User: A phenylalanine sits just before the final leucine of this target, the kanamycin nucleotidyltransferase C-terminal domain-containing protein from Bacillaceae. How does a helical minibinder meet it?

Target sequence: MISKATNIELEWSVKSDVLYTCKVLYDLTNFYEELRETVKEAEELIDLNSLFKDAITDMYEHVYKLFLLSETVTIIAQEARLVAYWAVMSVGLKNKHTFLSSRTMYKECFELDSLSEAFEQRIRGLLSLKTDVQNLKKNVGELWVATLNWAGISKKDLSFL

Starting binder: MSREERQRIRRMKLRLSRSLLEAAEKSDDAAEIGEVLKKVIAIMNSDDDEQESGEELDKLKEEVNELAHKYFDKFLDKYMN

In silico complex, binder last:
Amino acid sequence: MISKATNIELEWSVKSDVLYTCKVLYDLTNFYEELRETVKEAEELIDLNSLFKDAITDMYEHVYKLFLLSETVTIIAQEARLVAYWAVMSVGLKNKHTFLSSRTMYKECFELDSLSEAFEQRIRGLLSLKTDVQNLKKNVGELWVATLNWAGISKKDLSFL
Amino acid sequence: MSREERQRIRRMKLRLSRSLLEAAEKSDDAAEIGEVLKKVIAIMNSDDDEQESGEELDKLKEEVNELAHKYFDKFLDKYMN
Repeated sequence: MISKATNIELEWSVKSDVLYTCKVLYDLTNFYEELRETVKEAEELIDLNSLFKDAITDMYEHVYKLFLLSETVTIIAQEARLVAYWAVMSVGLKNKHTFLSSRTMYKECFELDSLSEAFEQRIRGLLSLKTDVQNLKKNVGELWVATLNWAGISKKDLSFL
Repeated sequence: MSREERQRIRRMKLRLSRSLLEAAEKSDDAAEIGEVLKKVIAIMNSDDDEQESGEELDKLKEEVNELAHKYFDKFLDKYMN
């Protein structure tokens, strides 16, 4: 199977340094076998587990911002989309999957082998345009608990402060 | 500001954060726990002393993070139930 390097365009206003790093590392283009060997060498130098922990930490940041620091429905919805984004990025990193685009990543992720419990239902709930704040917060909380159970990351590796 | 002053301020912030979290230990009210967590976040996000480190500061930071995670877990449990 041929994987193409894509510029993932984010629909949300969140910068994606992790995305650019993953894109460079997982570019398996067939145009350039020499390029593929260079990407593999760069991949060996980068700790994918560290990138995964970073994605989970970013997810956590938006989870607690949503619950503790978000005052309006608009801000809560924005934080929920960021929670969904980093949750999807974390499953991509765990599965070593480079998403083709920001438009397709929310469909590609559901086909991956390793997902948290009820991942598809919860992500779809976070992205729904017709949910109220309480249901949105409940979905975020459930997704976060499921993600912690799935990730197996020690809480010592998460930065709350 | 000197490095010594930055370390003193960071130690003070961490000790204050720990005290706030410990004072809320008996609370079962999600709103009360949430307010404590907001205060801890505000204290810890407030300047450039975050980069200061040392064996004592690292141990204290780990203790404060552990308490904060514990109470955020408790907050979520109370909020969703």

Reply: All structures and binding effects here are inferred by computation, and none is measured. The binder's second and third helices gather around the target's tail, Phe160 and Leu161, and a helical patch containing Tyr60, Tyr64, Phe67 and Leu68.

User: What does Glu62Leu + Leu76Glu + Tyr79Phe do?

Reply: It comes out far behind the start in the prediction, with no reliable binding pose. Binder Leu76 lay against target Phe67, where a charge plausibly fits poorly, but the other substitutions may contribute.

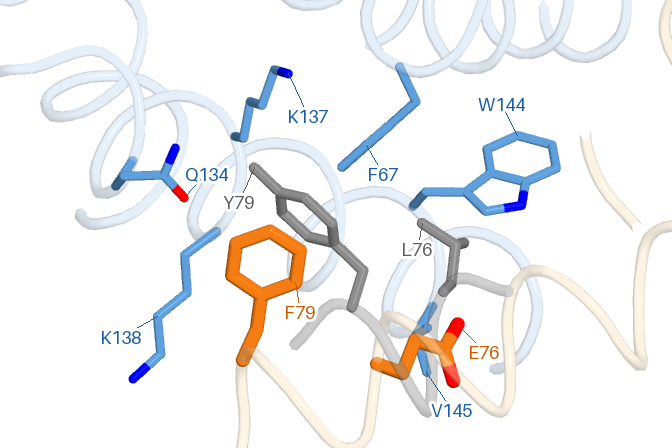
Tyr79Phe and Leu76Glu overlaid on the earlier pose near target Phe67 and Gln134, with old side chains gray, new ones orange and target residues blue. Only one of the repeated predictions is pictured each time, with dashes for its possible hydrogen bonds; only those that persist from model to model count as bonds in the text.

User: And Asn65Phe alone?

Reply: It is predicted to impair binding. The binder's asparagine only grazed the target's tail. The new ring rests on target Phe160, but binder Leu37 and Phe72 lose that residue, suggesting competition for one surface.

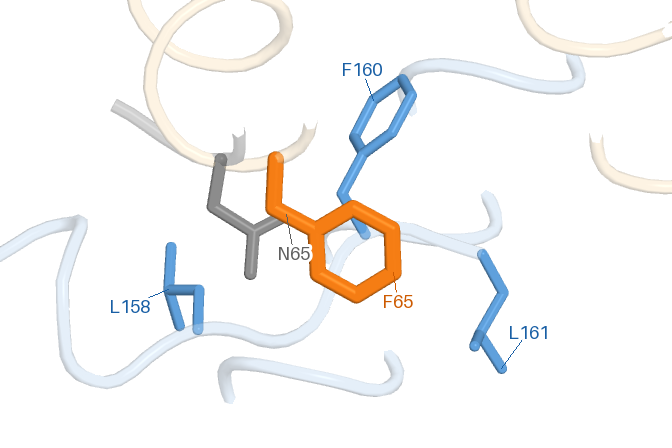
Asn65Phe beside target Leu158, Phe160 and Leu161.

User: How about Gly54His + Leu76Met + Tyr79Phe?

Reply: This variant comes out behind in the prediction. Binder position 54 stays off the target, and Met76 keeps the contact with target Phe67. Removing binder Tyr79's hydroxyl costs a hydrogen bond to target Gln134, though its share of the decline is unknown.

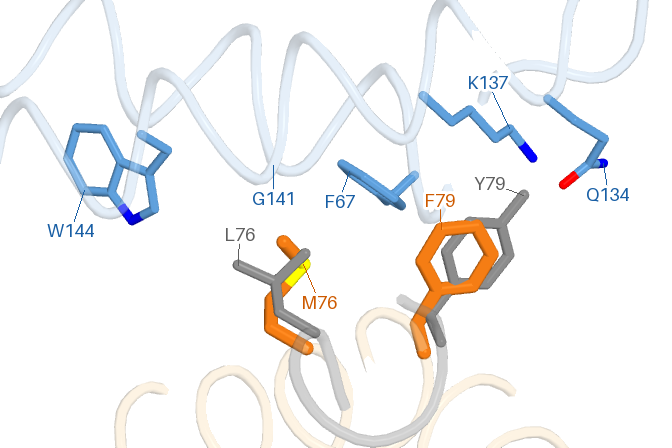
Tyr79Phe and Leu76Met near target Phe67, Gln134 and Lys137.

User: What of Glu62Leu + His69Asn + Phe75Gln?

Reply: The trio is predicted to diminish binding. At binder position 69, asparagine still hydrogen-bonds to target Tyr60 but loses histidine's packing on Tyr60, Leu158 and Phe160 and its bonds to the target backbone. Binder Gln75 keeps target Phe67 but not Leu68. Losing both rings probably outweighs the hydrogen bonds gained elsewhere.

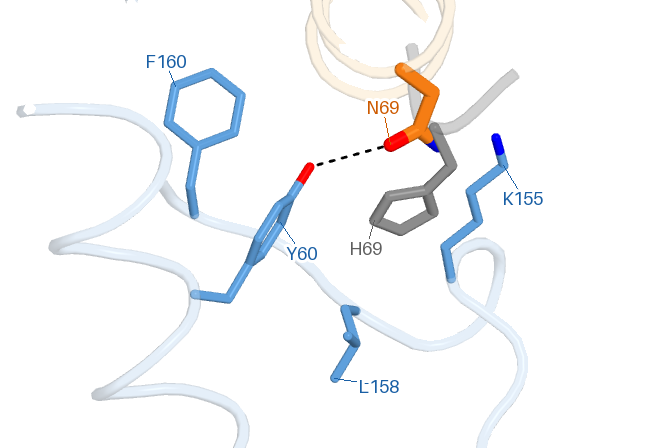
His69Asn among target Tyr60, Lys155, Leu158 and Phe160.

User: What happens with Val64Phe?

Reply: It is predicted to impair binding severely, and no dependable pose emerges. Binder Val64 sat against target Leu161, apparently with too little room for an aromatic ring.

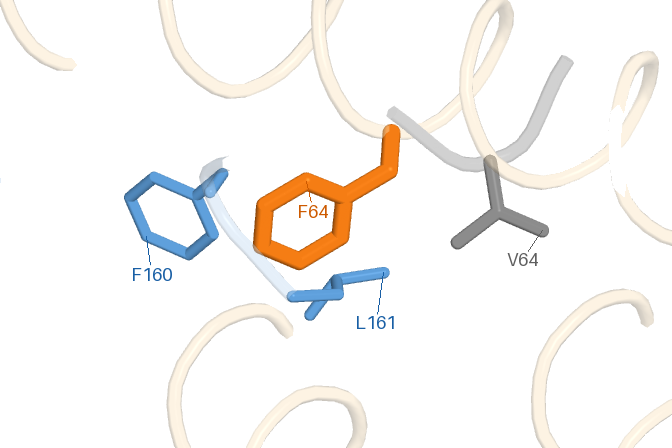
Val64Phe superimposed on the earlier pose beside target Phe160 and Leu161.

User: And Gly34Tyr + Leu37His + Phe75Met?

Reply: The prediction puts it far behind, without a convincing placement. All three binder positions lay near target Leu68, and Leu37 also touched target Phe160. Added bulk or polarity could disturb this greasy patch.

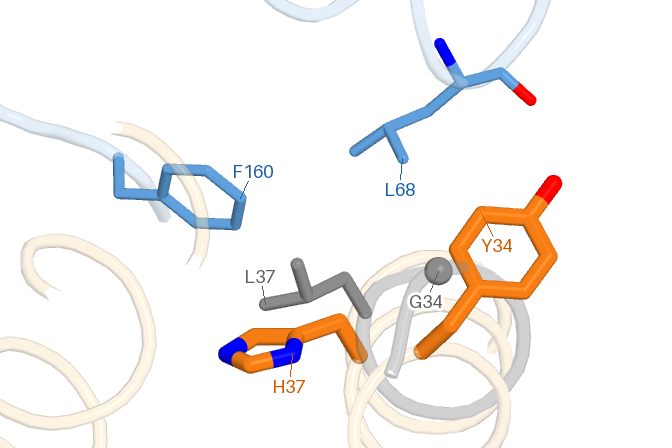
Gly34Tyr and Leu37His on the earlier pose near target Leu68 and Phe160.

User: What does Leu16Lys do?

Reply: It is predicted to improve binding and is carried forward as the best design so far. Neither side chain touches the target consistently from this spot in the binder's first helix, so the contacts do not explain the gain.

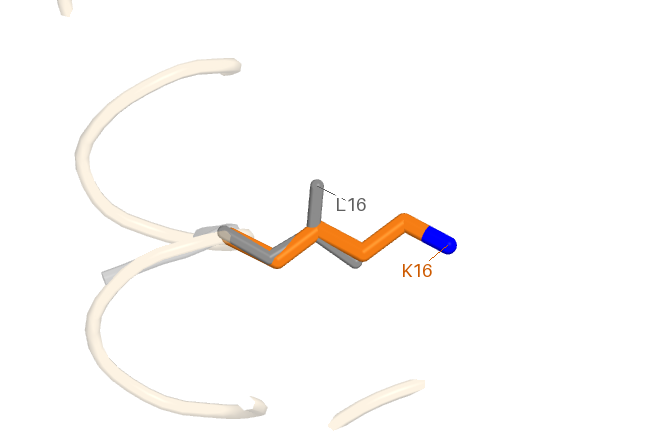
Leu16Lys, with no target residue near enough to draw.

User: How does Ile41Trp compare with that design?

Reply: Predicted binding is about level, so isoleucine stays. The binder's tryptophan extends beyond target Tyr64 and Phe160 to Glu61, Lys65, Leu69 and Leu161, but binder Ala68 and Phe72 lose target Phe160. The gains and losses seem to cancel.

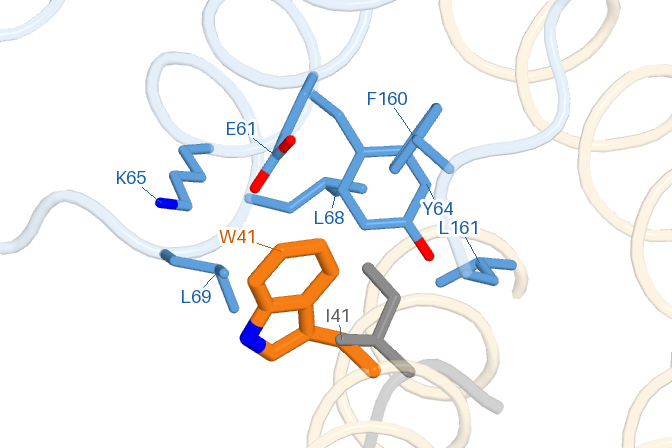
Ile41Trp among target Glu61, Tyr64, Lys65 and Phe160.

User: What about Val40Ile + Glu55Lys + Phe75Leu?

Reply: It is predicted to diminish binding sharply, leaving the pose unresolved. Binder Val40 only brushed target Leu161, and binder Glu55 had no lasting contact. Leucine might cover target Phe67 and Leu68 less well than binder Phe75 did, but the effects cannot be separated.

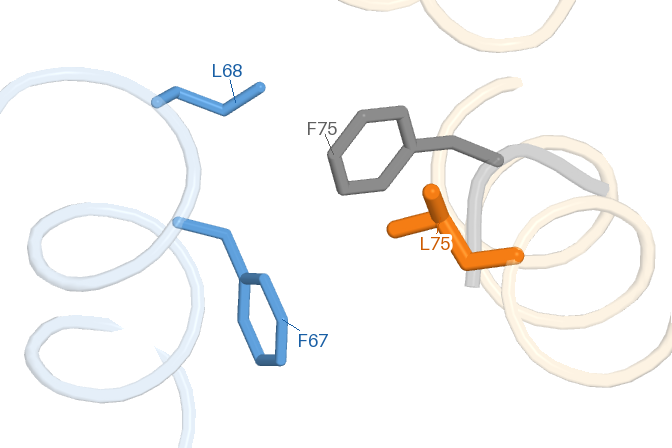
Phe75Leu overlaid on the earlier pose beside target Phe67 and Leu68.

User: And Ser27Asn + Asn65Phe + Tyr79Phe?

Reply: This comes out ahead in the prediction and becomes the best design so far. The pose shifts. In a binder loop, Asn27 makes a new hydrogen bond to target Leu68's backbone and touches Ser70. The binder's first helix engages, with Lys16 forming salt bridges to target Asp58 and Glu61, and Ser19 bonding to target Lys65.

Meanwhile, binder Phe65 trades backbone hydrogen bonds for packing on target Leu161, binder Phe79 gives up target Gln134, and the second helix loses some packing. The new polar contacts may outweigh those losses, but no single substitution can be credited.

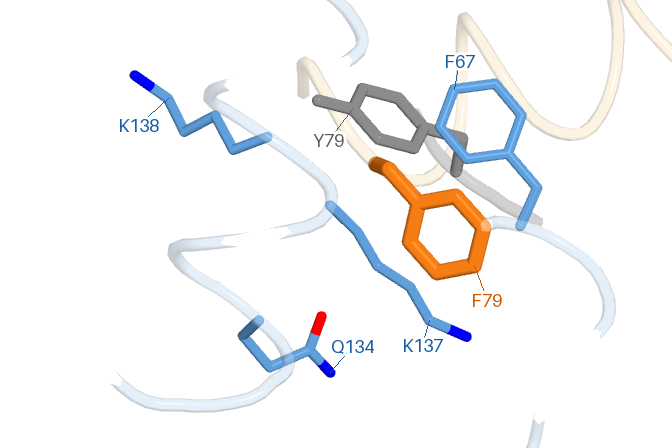
Tyr79Phe near target Phe67, Gln134 and Lys137, with the old binder laid onto the new pose.

User: What does Tyr71Asn do from there?

Reply: It is predicted to impair binding. The binder's tyrosine hardly reached target Tyr64, whereas asparagine hydrogen-bonds to it. However, binder Ala23, Lys26 and Asn27 lose contacts with target Leu69 and Ser70, which may cost more than the new bond gives.

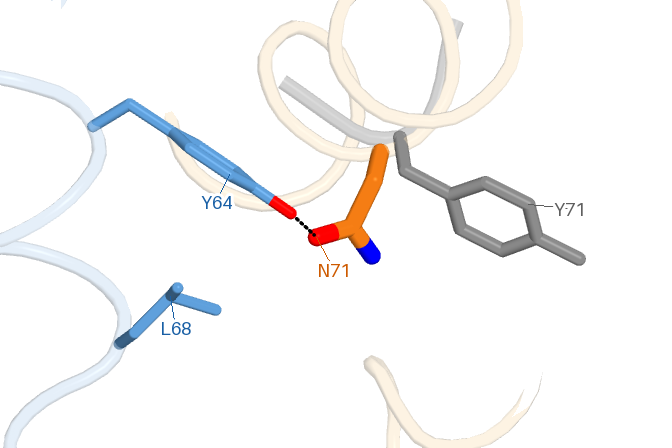
Tyr71Asn near target Tyr64 and Leu68.

User: How does Glu5Met + Ser19Arg + Phe72Tyr fare?

Reply: It falls far behind in the prediction, with no trustworthy pose. Binder Phe72 occupied a largely nonpolar pocket including target Tyr60, Val63, Tyr64, Phe67 and Trp144, which may not accept a hydroxyl. Binder Arg19 could also repel target Lys65, the serine's former partner.

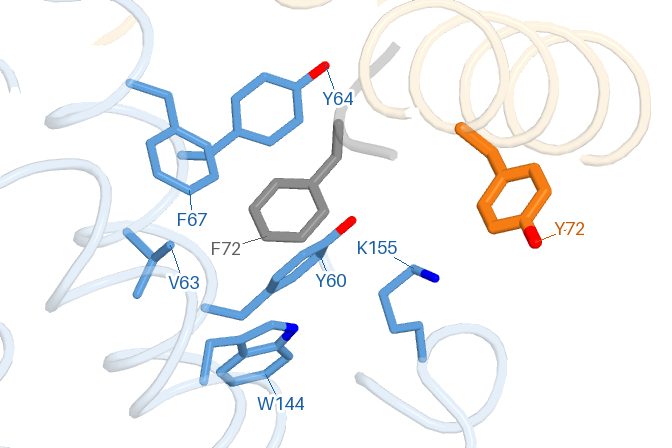
Phe72Tyr on the earlier pose among target Tyr60, Val63, Tyr64, Phe67 and Trp144.

User: What about Lys16Val + Phe72Trp + Leu76Ile?

Reply: Together they are predicted to diminish binding greatly. The pose moves, and binder Val16 cannot form the lysine's salt bridges. Binder Trp72 loses target Tyr60 and Tyr64, while binder Ile76 loses target Phe67 and Val145. Shape seems to matter here as well as hydrophobicity.

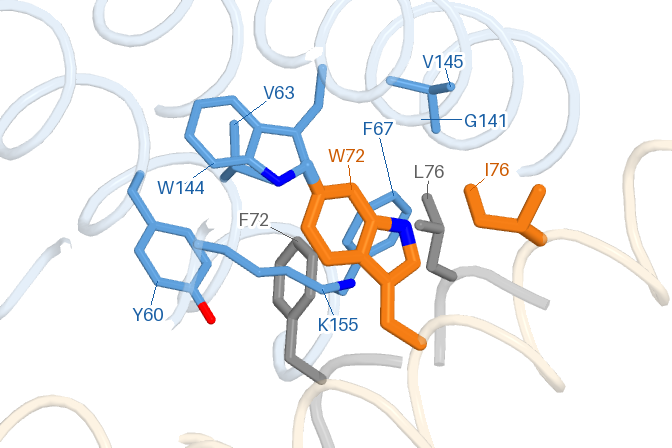
Phe72Trp and Leu76Ile near target Tyr60, Phe67, Trp144 and Val145.

User: And Ser19Tyr + Phe65Val + Phe75Met?

Reply: The prediction leaves it far behind, with no credible placement. These binder positions held target Lys65, Leu161, and the Phe67 and Leu68 pair, respectively, so three parts of the interface are altered at once.

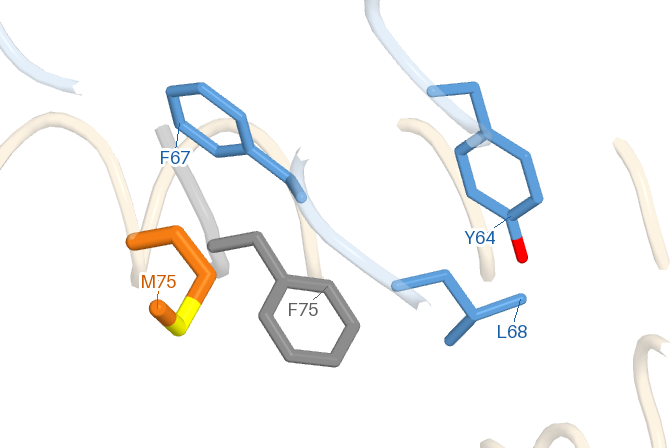
Phe75Met beside target Tyr64, Phe67 and Leu68.

User: What does Arg8Phe + Ala23Leu + Phe72Met do?

Reply: It is predicted to impair binding heavily. Binder Phe8 scarcely reaches the target, and Met72 loses target Trp144 and Lys155. Binder Leu23 adds contact with target Lys65, but binder Ser19's bond to that lysine disappears, as does binder Lys16's bridge to target Asp58. Crowding at the first helix and a less filled pocket could both contribute.

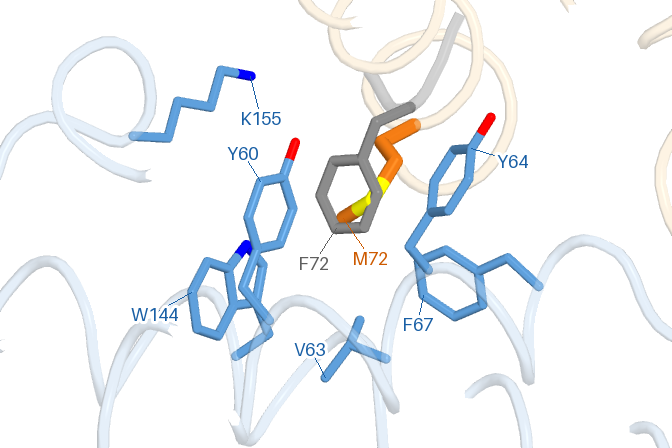
Phe72Met among target Tyr60, Tyr64, Phe67, Trp144 and Lys155.

User: How about Lys13Arg + Ile33Val + Phe65Asn?

Reply: This variant is predicted to boost binding and is kept. Binder Asn65 retains the packing on target Leu161 and hydrogen-bonds to the backbone of Phe160 and Leu161, which a phenyl ring cannot do. Binder Val33 touches target Leu68 as well as Tyr64, while Arg13 only skims the tail. Binder Val40, Ile43 and Lys61 also gain tail contacts. A better grip there is a plausible explanation, though the credit belongs to the set.

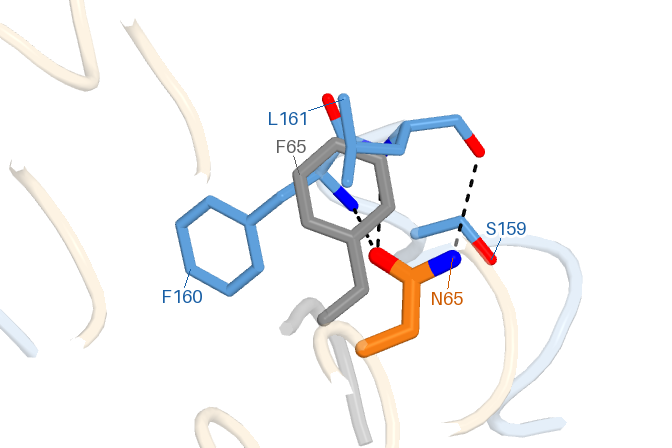
Phe65Asn beside target Ser159, Phe160 and Leu161.

User: Which design is best overall?

Reply: That last variant, which comes out far ahead of the start in the prediction, with a confidently modelled interface. It carries Lys13Arg + Leu16Lys + Ser27Asn + Ile33Val + Tyr79Phe, with binder position 65 back to asparagine.

Final sequence: MSREERQRIRRMRLRKSRSLLEAAEKNDDAAEVGEVLKKVIAIMNSDDDEQESGEELDKLKEEVNELAHKYFDKFLDKFMN

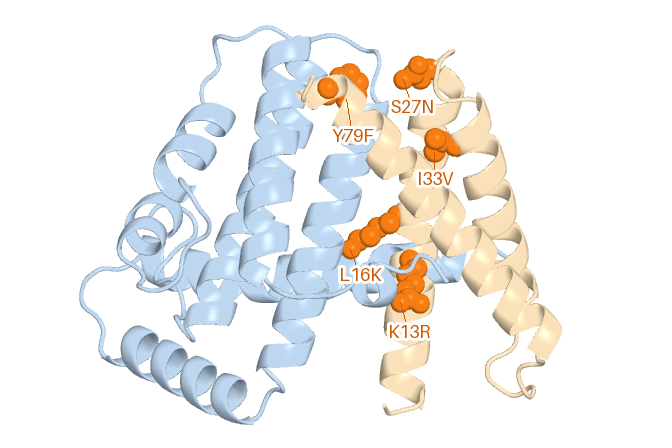
The final complex, with the target pale blue, the binder pale orange and side chains differing from the start as orange spheres.

User: So what does this target want from a binder?

Reply: The predictions favor a nonpolar center: binder Phe72 in the pocket by target Tyr60, Tyr64 and Trp144, with binder Phe75 and Leu76 against target Phe67. At the target's tail, they favor a compact binder Val64, Asn65 for backbone hydrogen bonds, and His69 reaching across to target Tyr60. Around the edge, they favor binder Lys16 facing target Asp58 and Glu61, a small polar Ser19 by target Lys65, and Asn27 at target Leu68's backbone.

They argue against an aromatic ring at binder position 64, asparagine at 71, and bulk that merely displaces existing contacts with target Phe160. Replacing binder His69, Phe72, Phe75 or Leu76 also looks risky, although those positions only ever change alongside others.